Client: The target is the S1 motif domain of Rrp4, an exosome complex component from Thermosphaera aggregans, and the binder is a nanobody.

Target sequence: DDLVIGIVENVGVTAWTLDIRSPYPGVLNASEVIEGFNPLIHNLRNYLDTGDFVIGRIALFDRTRDPVITVKGK

Starting nanobody: QVQLQESGGGLVQAGGSLRLSCAASGRTSSILANGWFRKAPGKEREFVAAIDRSGDSTYYADSVKGRFAFSRDNAKNTVYLQMNSLKPEDTAVYYCVAQNVVRDDDGRYVLINYWGQGTQVTVSS

Computed backbone of the complex, before any changes:
């Protein structure tokens, strides 16, 4: 549950890609940020844009895929 | 809503020090973390430092580690960036940012960043 600082690199349709100072980019799913996320009405760029920062935790990382970041529980 | 106001920028000789302040007003209880970013002409905005809500955990970009110290005074709703051993390369507009949880117009909780307007730091050689 160590904290991680992520800087938004890319804004996707359902997730952001974060630079977490690691060989792997972090994945922050829209549902972590937007309660009741609906891709038909929510534009991720309106919430977090390239260059924004996120303090979160690594929720899932097994070194076979990019780490999943969570902001919930804190 | 949270409003952030930076202060403490200015002109300083290389090797000198400045202390930046970022005062928060509004719904400050919604702030989960603060950060400092900087933007120099011709460069992309870069991360400088972050601090958690309690002030116990701080994080620094490699370029400033050991020279800058980030601290928080929750009684004053203010965070500080002490900048020592300043170099011309530190010249930039410094922006304060807060990571918040707020309710949107539909009453849903969302995570959002609020940014200050920036303060100029100029380090002369």
């Amino acid at each position: 549950d160590d904290l991680v600082i992520g800087i938004v690199e890319n804004v996707g349709v359902t997730a952001w890609t974060l630079d977490i100072r690691s060989p792997y980019p972090g994945v922050l799913n829209a549902s972590e940020v937007i309660e009741g996320f609906n891709p038909l009405i929510h534009n991720l760029r309106n919430y977090l844009d390239t260059g924004d920062f996120v303090i979160g935790r690594i929720a899932l990382f097994d070194r076979t895929r990019d780490p999943v970041i969570t902001v919930k529980g804190k | 809503q949270v409003q952030l106001q930076e202060s403490g920028g200015g002109l300083v000789q290389a090797g000198g020090s400045l202390r930046l302040s970022c005062a928060a007003s509004g719904r400050t209880s919604s702030i989960l973390a603060n950060g400092w970013f900087r933007k120099a002409p011709g460069k992309e905005r870069e991360f400088v430092a972050a601090i958690d809500r309690s002030g116990d955990s701080t994080y620094y970009a490699d370029s400033v580690k050991g020279r800058f110290a980030f601290s928080r005074d929750n009684a004053k709703n203010t965070v500080y960036l002490q900048m020592n051993s300043l170099k011309p390369e530190d010249t930039a507009v410094y922006y304060c940012v807060a990571q918040n949880v707020v309710r949107d117009d539909d009453g849903r909780y969302v995570l959002i960043n609020y940014w200050g307007q920036g303060t100029q730091v100029t380090v002369s050689s």

Where is the site?

Consultant: It covers a largely hydrophobic strand surface, including the target's Ile5, Ile7, Phe53 and Ile55, and extends to a helix and loop region around Val33, Glu35 and Tyr47. Numbering runs sequentially along each chain, without an antibody scheme. Every structure and binding effect here is computed, not measured.

Client: Call the best design so far the parent. How does the N34V design bind compared with it?

Consultant: It is predicted to bind just as the parent does. The binder's Asn34, in CDR1, has no steady target contact, and valine only grazes the target's Phe53. The binder's Arg45 also loses its hydrogen bond to the target's Gly51 backbone. The parent stays.

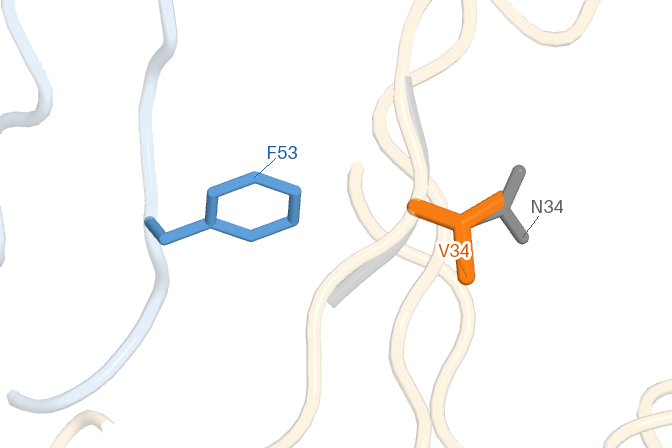
N34V beside the target's Phe53, with the old side chain gray, the new one orange and target residues blue. Throughout, dashed lines are the polar contacts of just the one model drawn; the text counts only contacts that most of the models share.

Client: Is G35E an upgrade?

Consultant: No, it's a large predicted downgrade. Gly35, also in CDR1, makes no steady contact, and with glutamate the complex has no reliable pose. A charged side chain may fit poorly so near the target's Phe53, but that is an inference.

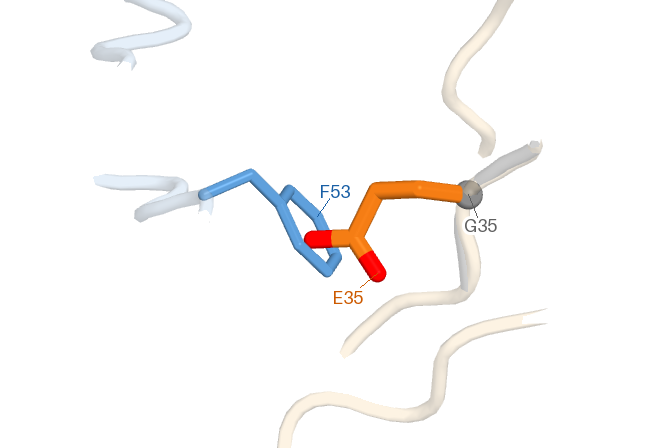
G35E laid onto the parent's pose, with the target's Phe53.

Client: What does R108I do to the interaction?

Consultant: Nothing notable; the modelled interaction holds. Arg108, in CDR3, hydrogen-bonds to the target's His42, whereas isoleucine rests against the target's Glu35. That hydrogen bond seems replaceable, and the parent is unchanged.

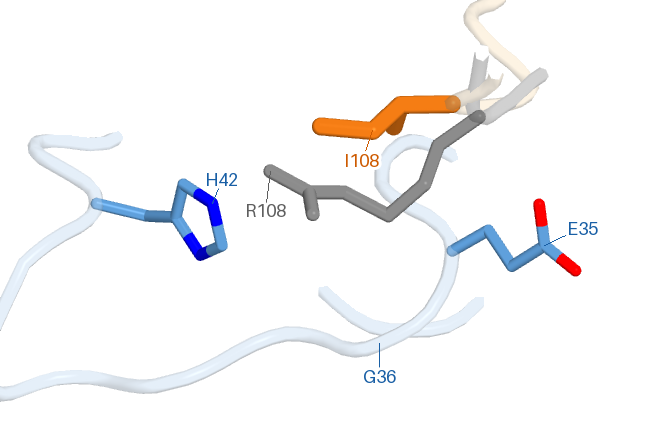
R108I with the target's Glu35, Gly36 and His42.

Client: How does the G35M design compare?

Consultant: It is expected to bind far more weakly than the parent. Replacing the contact-free glycine again leaves no dependable pose. Methionine is uncharged and flexible, so charge alone cannot account for the trouble here, and size is a likelier cause.

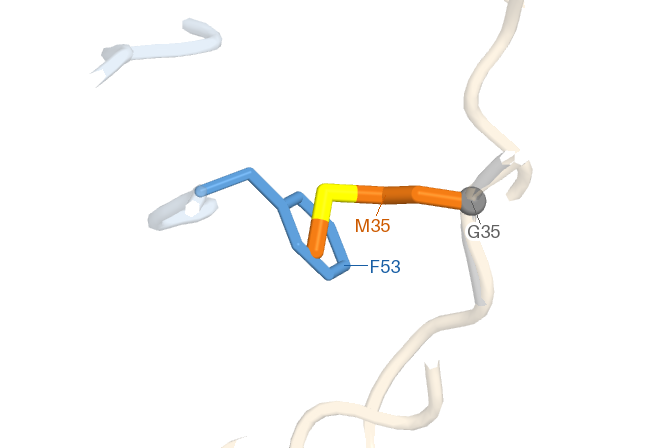
G35M laid onto the parent's pose, with the target's Phe53.

Client: Is V110I an upgrade?

Consultant: No, the prediction is a sideways move. Val110, in CDR3, sits against the target's Ile34 and Tyr47, while isoleucine keeps only Tyr47, and the binder's Arg45 loses its bond to Gly51. One extra carbon brings no evident benefit, so valine stays.

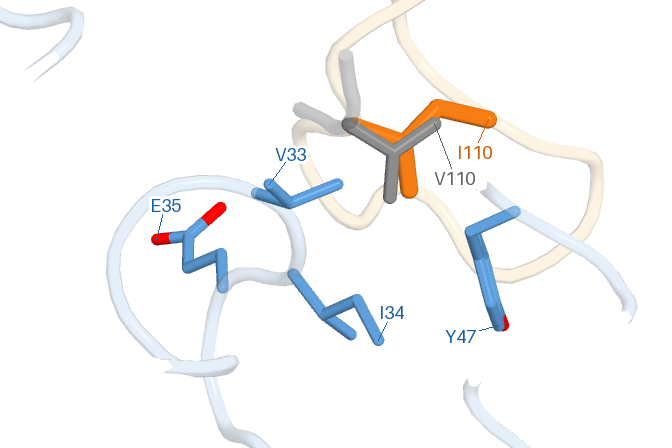
V110I with the target's Val33, Ile34, Glu35 and Tyr47.

Client: What does G35Y do?

Consultant: It sharply loosens the predicted interaction. Tyrosine puts a large ring where glycine has only a hydrogen, and no trustworthy pose emerges. Crowding is plausible, though there are no contacts to confirm it.

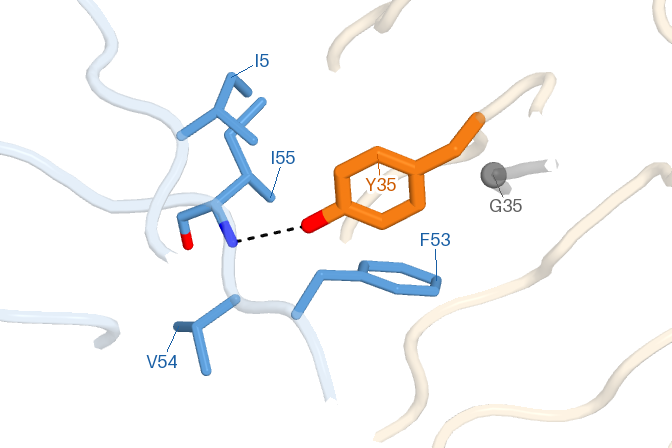
G35Y with the target's Ile5, Phe53, Val54 and Ile55.

Client: How does the G35N design bind?

Consultant: More weakly than the parent, by prediction, though the drop is less severe than with the other swaps here. Asparagine also leaves the pose uncertain. It is smaller than those three, which fits the idea that space is limited.

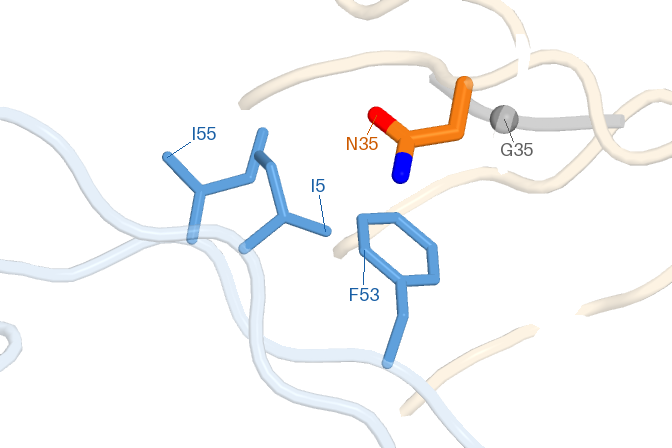
G35N with the target's Ile5, Phe53 and Ile55.

Client: Is Q99L an upgrade?

Consultant: Yes, it's a predicted upgrade. Gln99, in CDR3, touches the target's Ile55 and hydrogen-bonds to its backbone. Leucine gives that up and nestles against the target's Phe53 and Val54. Covering this hydrophobic strand appears to be worth more than the polar bond. This design becomes the parent.

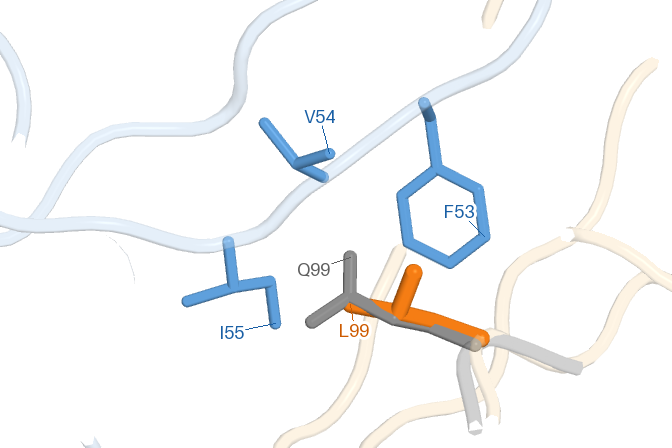
Q99L with the target's Phe53, Val54 and Ile55.

Client: What does V110F do to the interaction?

Consultant: It tightens the modelled interaction considerably. Valine touches the target's Ile34 and Tyr47, and phenylalanine only Tyr47. Isoleucine has that same partner without any gain, so the benefit probably comes from a broad aromatic ring meeting another. The swap is carried forward with Q99L.

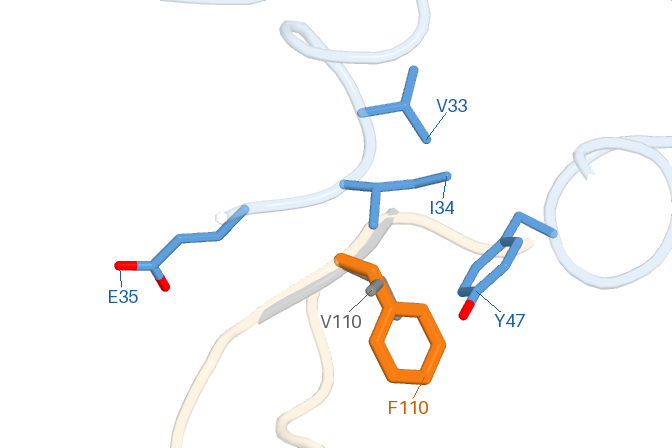
V110F with the target's Val33, Ile34, Glu35 and Tyr47.

Client: How does the V101R design compare with that parent?

Consultant: It is predicted to bind more tightly. Neither valine nor arginine at this CDR3 position makes steady contact with the target, and the binder's Tyr109 loses some packing against the target's Glu35. The contacts don't explain the gain. Arg101 joins the parent.

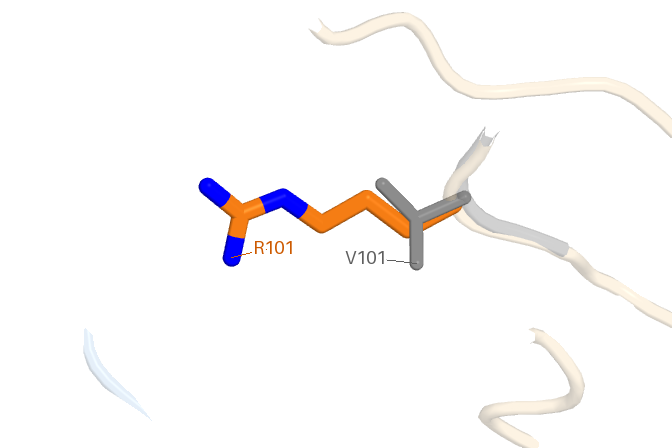
V101R, with no target residue close enough to be drawn.

Client: Is Y59S an upgrade?

Consultant: No, it's a sideways move in the predictions. Tyr59, in CDR2, lies on the target's Leu3 and Ile5, and serine reaches only Ile5. The ring and its Leu3 contact seem to contribute little. The parent keeps tyrosine.

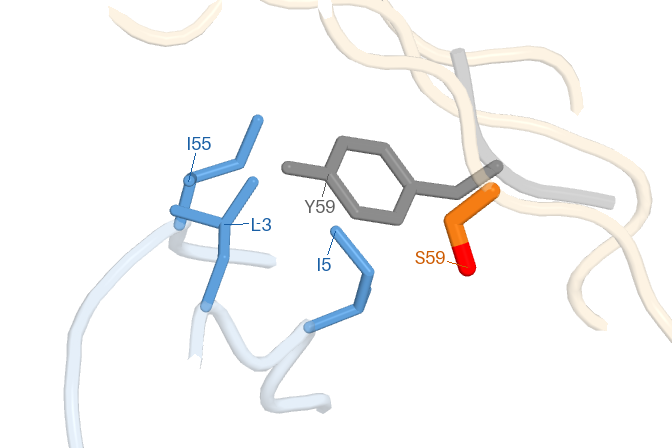
Y59S with the target's Leu3, Ile5 and Ile55.

Client: What does Y59M do?

Consultant: Nothing notable; the computed interaction holds. Methionine retains the target's Leu3 and Ile5 and adds Val4 and Ile55, while the binder's Asn113 picks up packing against Phe53. Touching more residues need not help, and the swap is not kept.

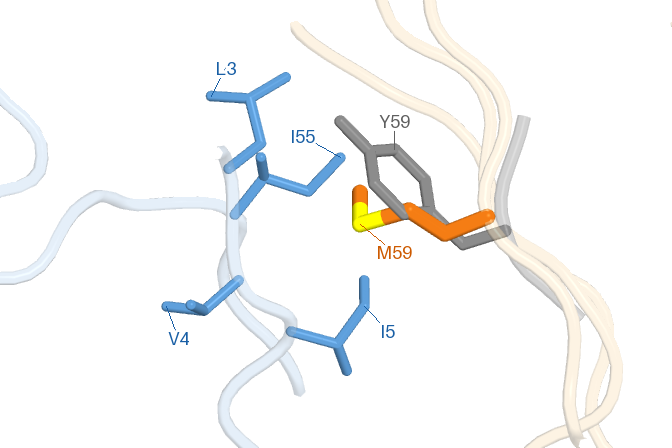
Y59M with the target's Leu3, Val4, Ile5 and Ile55.

Client: How does the F110R design bind?

Consultant: Far more weakly than the parent, according to the prediction. Arginine still lies against the target's Tyr47, as phenylalanine does, so reach is not enough. A flexible, charged side chain is presumably a poor substitute for a rigid, nonpolar ring there.

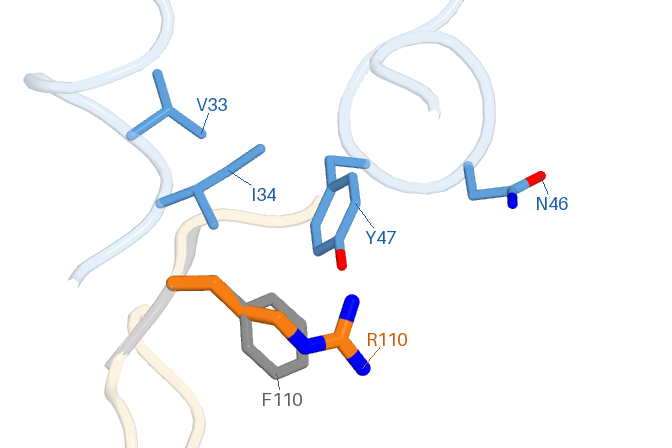
F110R with the target's Val33, Ile34, Asn46 and Tyr47.

Client: Is L99P an upgrade?

Consultant: No, it's a predicted downgrade. Proline keeps the target's Phe53 but loses Val54, although the binder's Ala50 gains contact with Phe53. Proline is shorter than leucine and restricts the backbone, and either could spoil the fit against the strand.

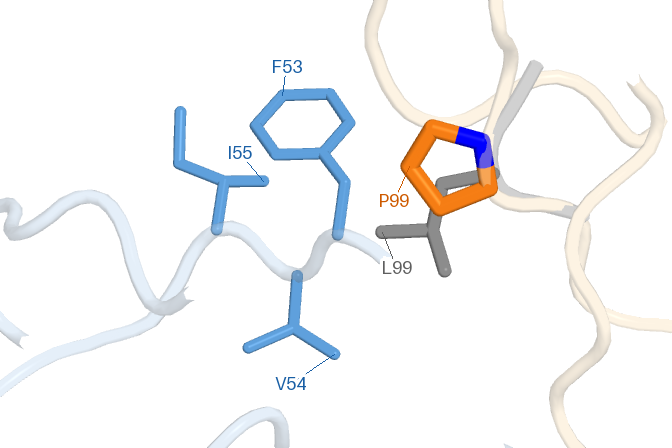
L99P with the target's Phe53, Val54 and Ile55.

Client: What does G35Y do in the current parent?

Consultant: It greatly loosens the modelled interaction, as before. The binder's Gly35 now just brushes the target's Phe53, and tyrosine again leaves no reliable pose. The accumulated CDR3 swaps apparently make no room for it.

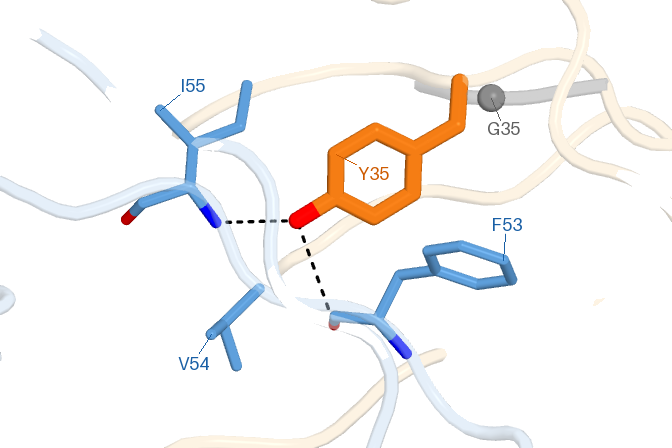
G35Y with the target's Phe53, Val54 and Ile55.

Client: How does the Y109R design compare?

Consultant: It is expected to bind just as the parent does. Tyr109, in CDR3, hydrogen-bonds to the target's Glu35 through its own backbone. Arginine preserves those bonds and adds a salt bridge to Glu35. Such a pair may gain little over contact with water, and the backbone likely does the work. Tyrosine stays.

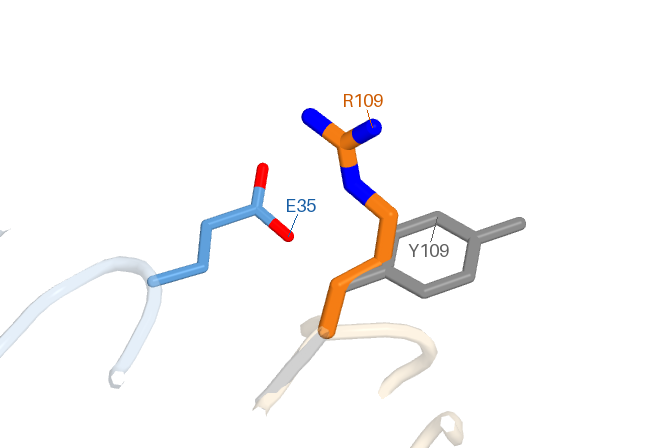
Y109R with the target's Glu35.

Client: Is F110V an upgrade?

Consultant: No, this reversal is a predicted downgrade. Valine regains the target's Ile34 alongside Tyr47, and the binder's Arg108 gains a hydrogen bond to the target's Gly36 backbone. Neither compensates, which supports the inference that the ring matters.

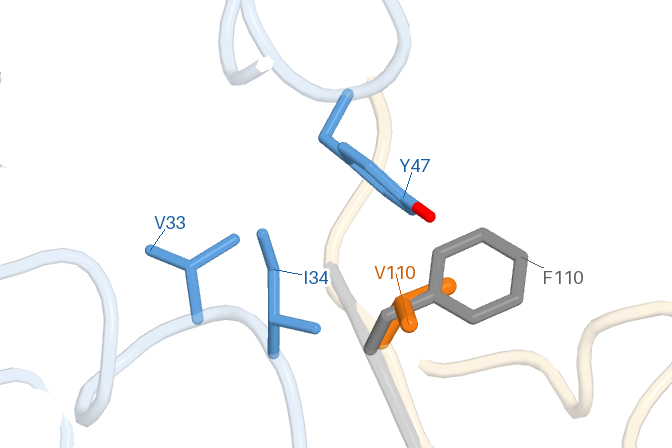
F110V with the target's Val33, Ile34 and Tyr47.

Client: What does N113D do to the interaction?

Consultant: It loosens the predicted interaction. Asn113, in CDR3, rests against the target's Asp52 and hydrogen-bonds to the Phe53 backbone. Aspartate keeps both and also touches Phe53, but it places a negative charge beside Asp52, so repulsion is the likely cost. The binder's Arg45 loses its Gly51 bond too.

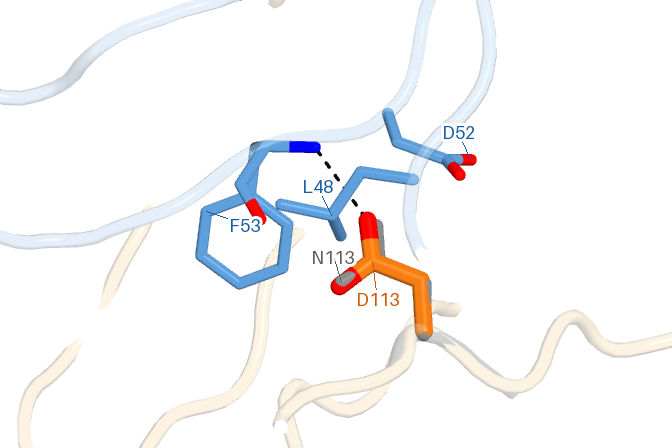
N113D with the target's Leu48, Asp52 and Phe53.

Client: Which design is best overall?

Consultant: The one carrying Q99L/V101R/V110F. It is predicted to bind far better than the starting nanobody, with a confidently modelled interface.

Final sequence: QVQLQESGGGLVQAGGSLRLSCAASGRTSSILANGWFRKAPGKEREFVAAIDRSGDSTYYADSVKGRFAFSRDNAKNTVYLQMNSLKPEDTAVYYCVALNRVRDDDGRYFLINYWGQGTQVTVSS

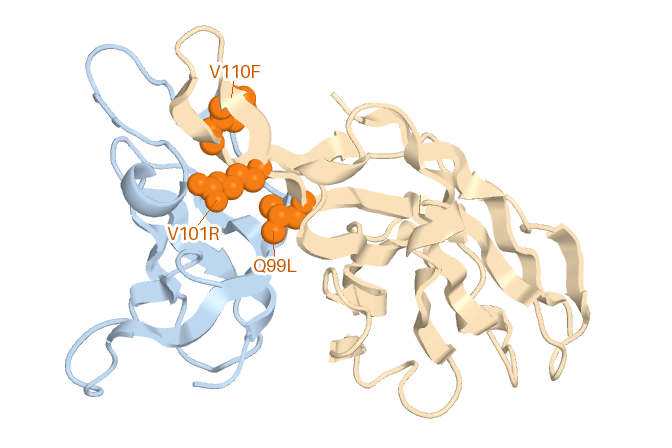
The whole final complex, with the target pale blue, the binder pale orange and the side chains that differ from the start as orange spheres.

Client: What does this target want from a binder?

Consultant: The predictions favor hydrophobic cover for its strands and an aromatic partner for its Tyr47. The binder's Leu99 lies on Phe53 and Val54, and Phe110 meets Tyr47. The binder's Ala33, Phe37, Phe47 and Val97 cover more of the strand surface, while Tyr109 and Leu111 bond backbone to backbone with the target's Glu35 and Val33. Those contacts are modelled, but only position 109 among them is probed by a swap.

Elsewhere on the binder, the predictions favor glycine at 35, neutral asparagine over aspartate at 113, and arginine over valine at 101, the last for no clear reason. Positions 34, 59, 108 and 109 tolerate the swaps tried without improving. They argue against added bulk at 35, proline at 99, arginine or a small aliphatic side chain in place of Phe110, and negative charge beside the target's Asp52.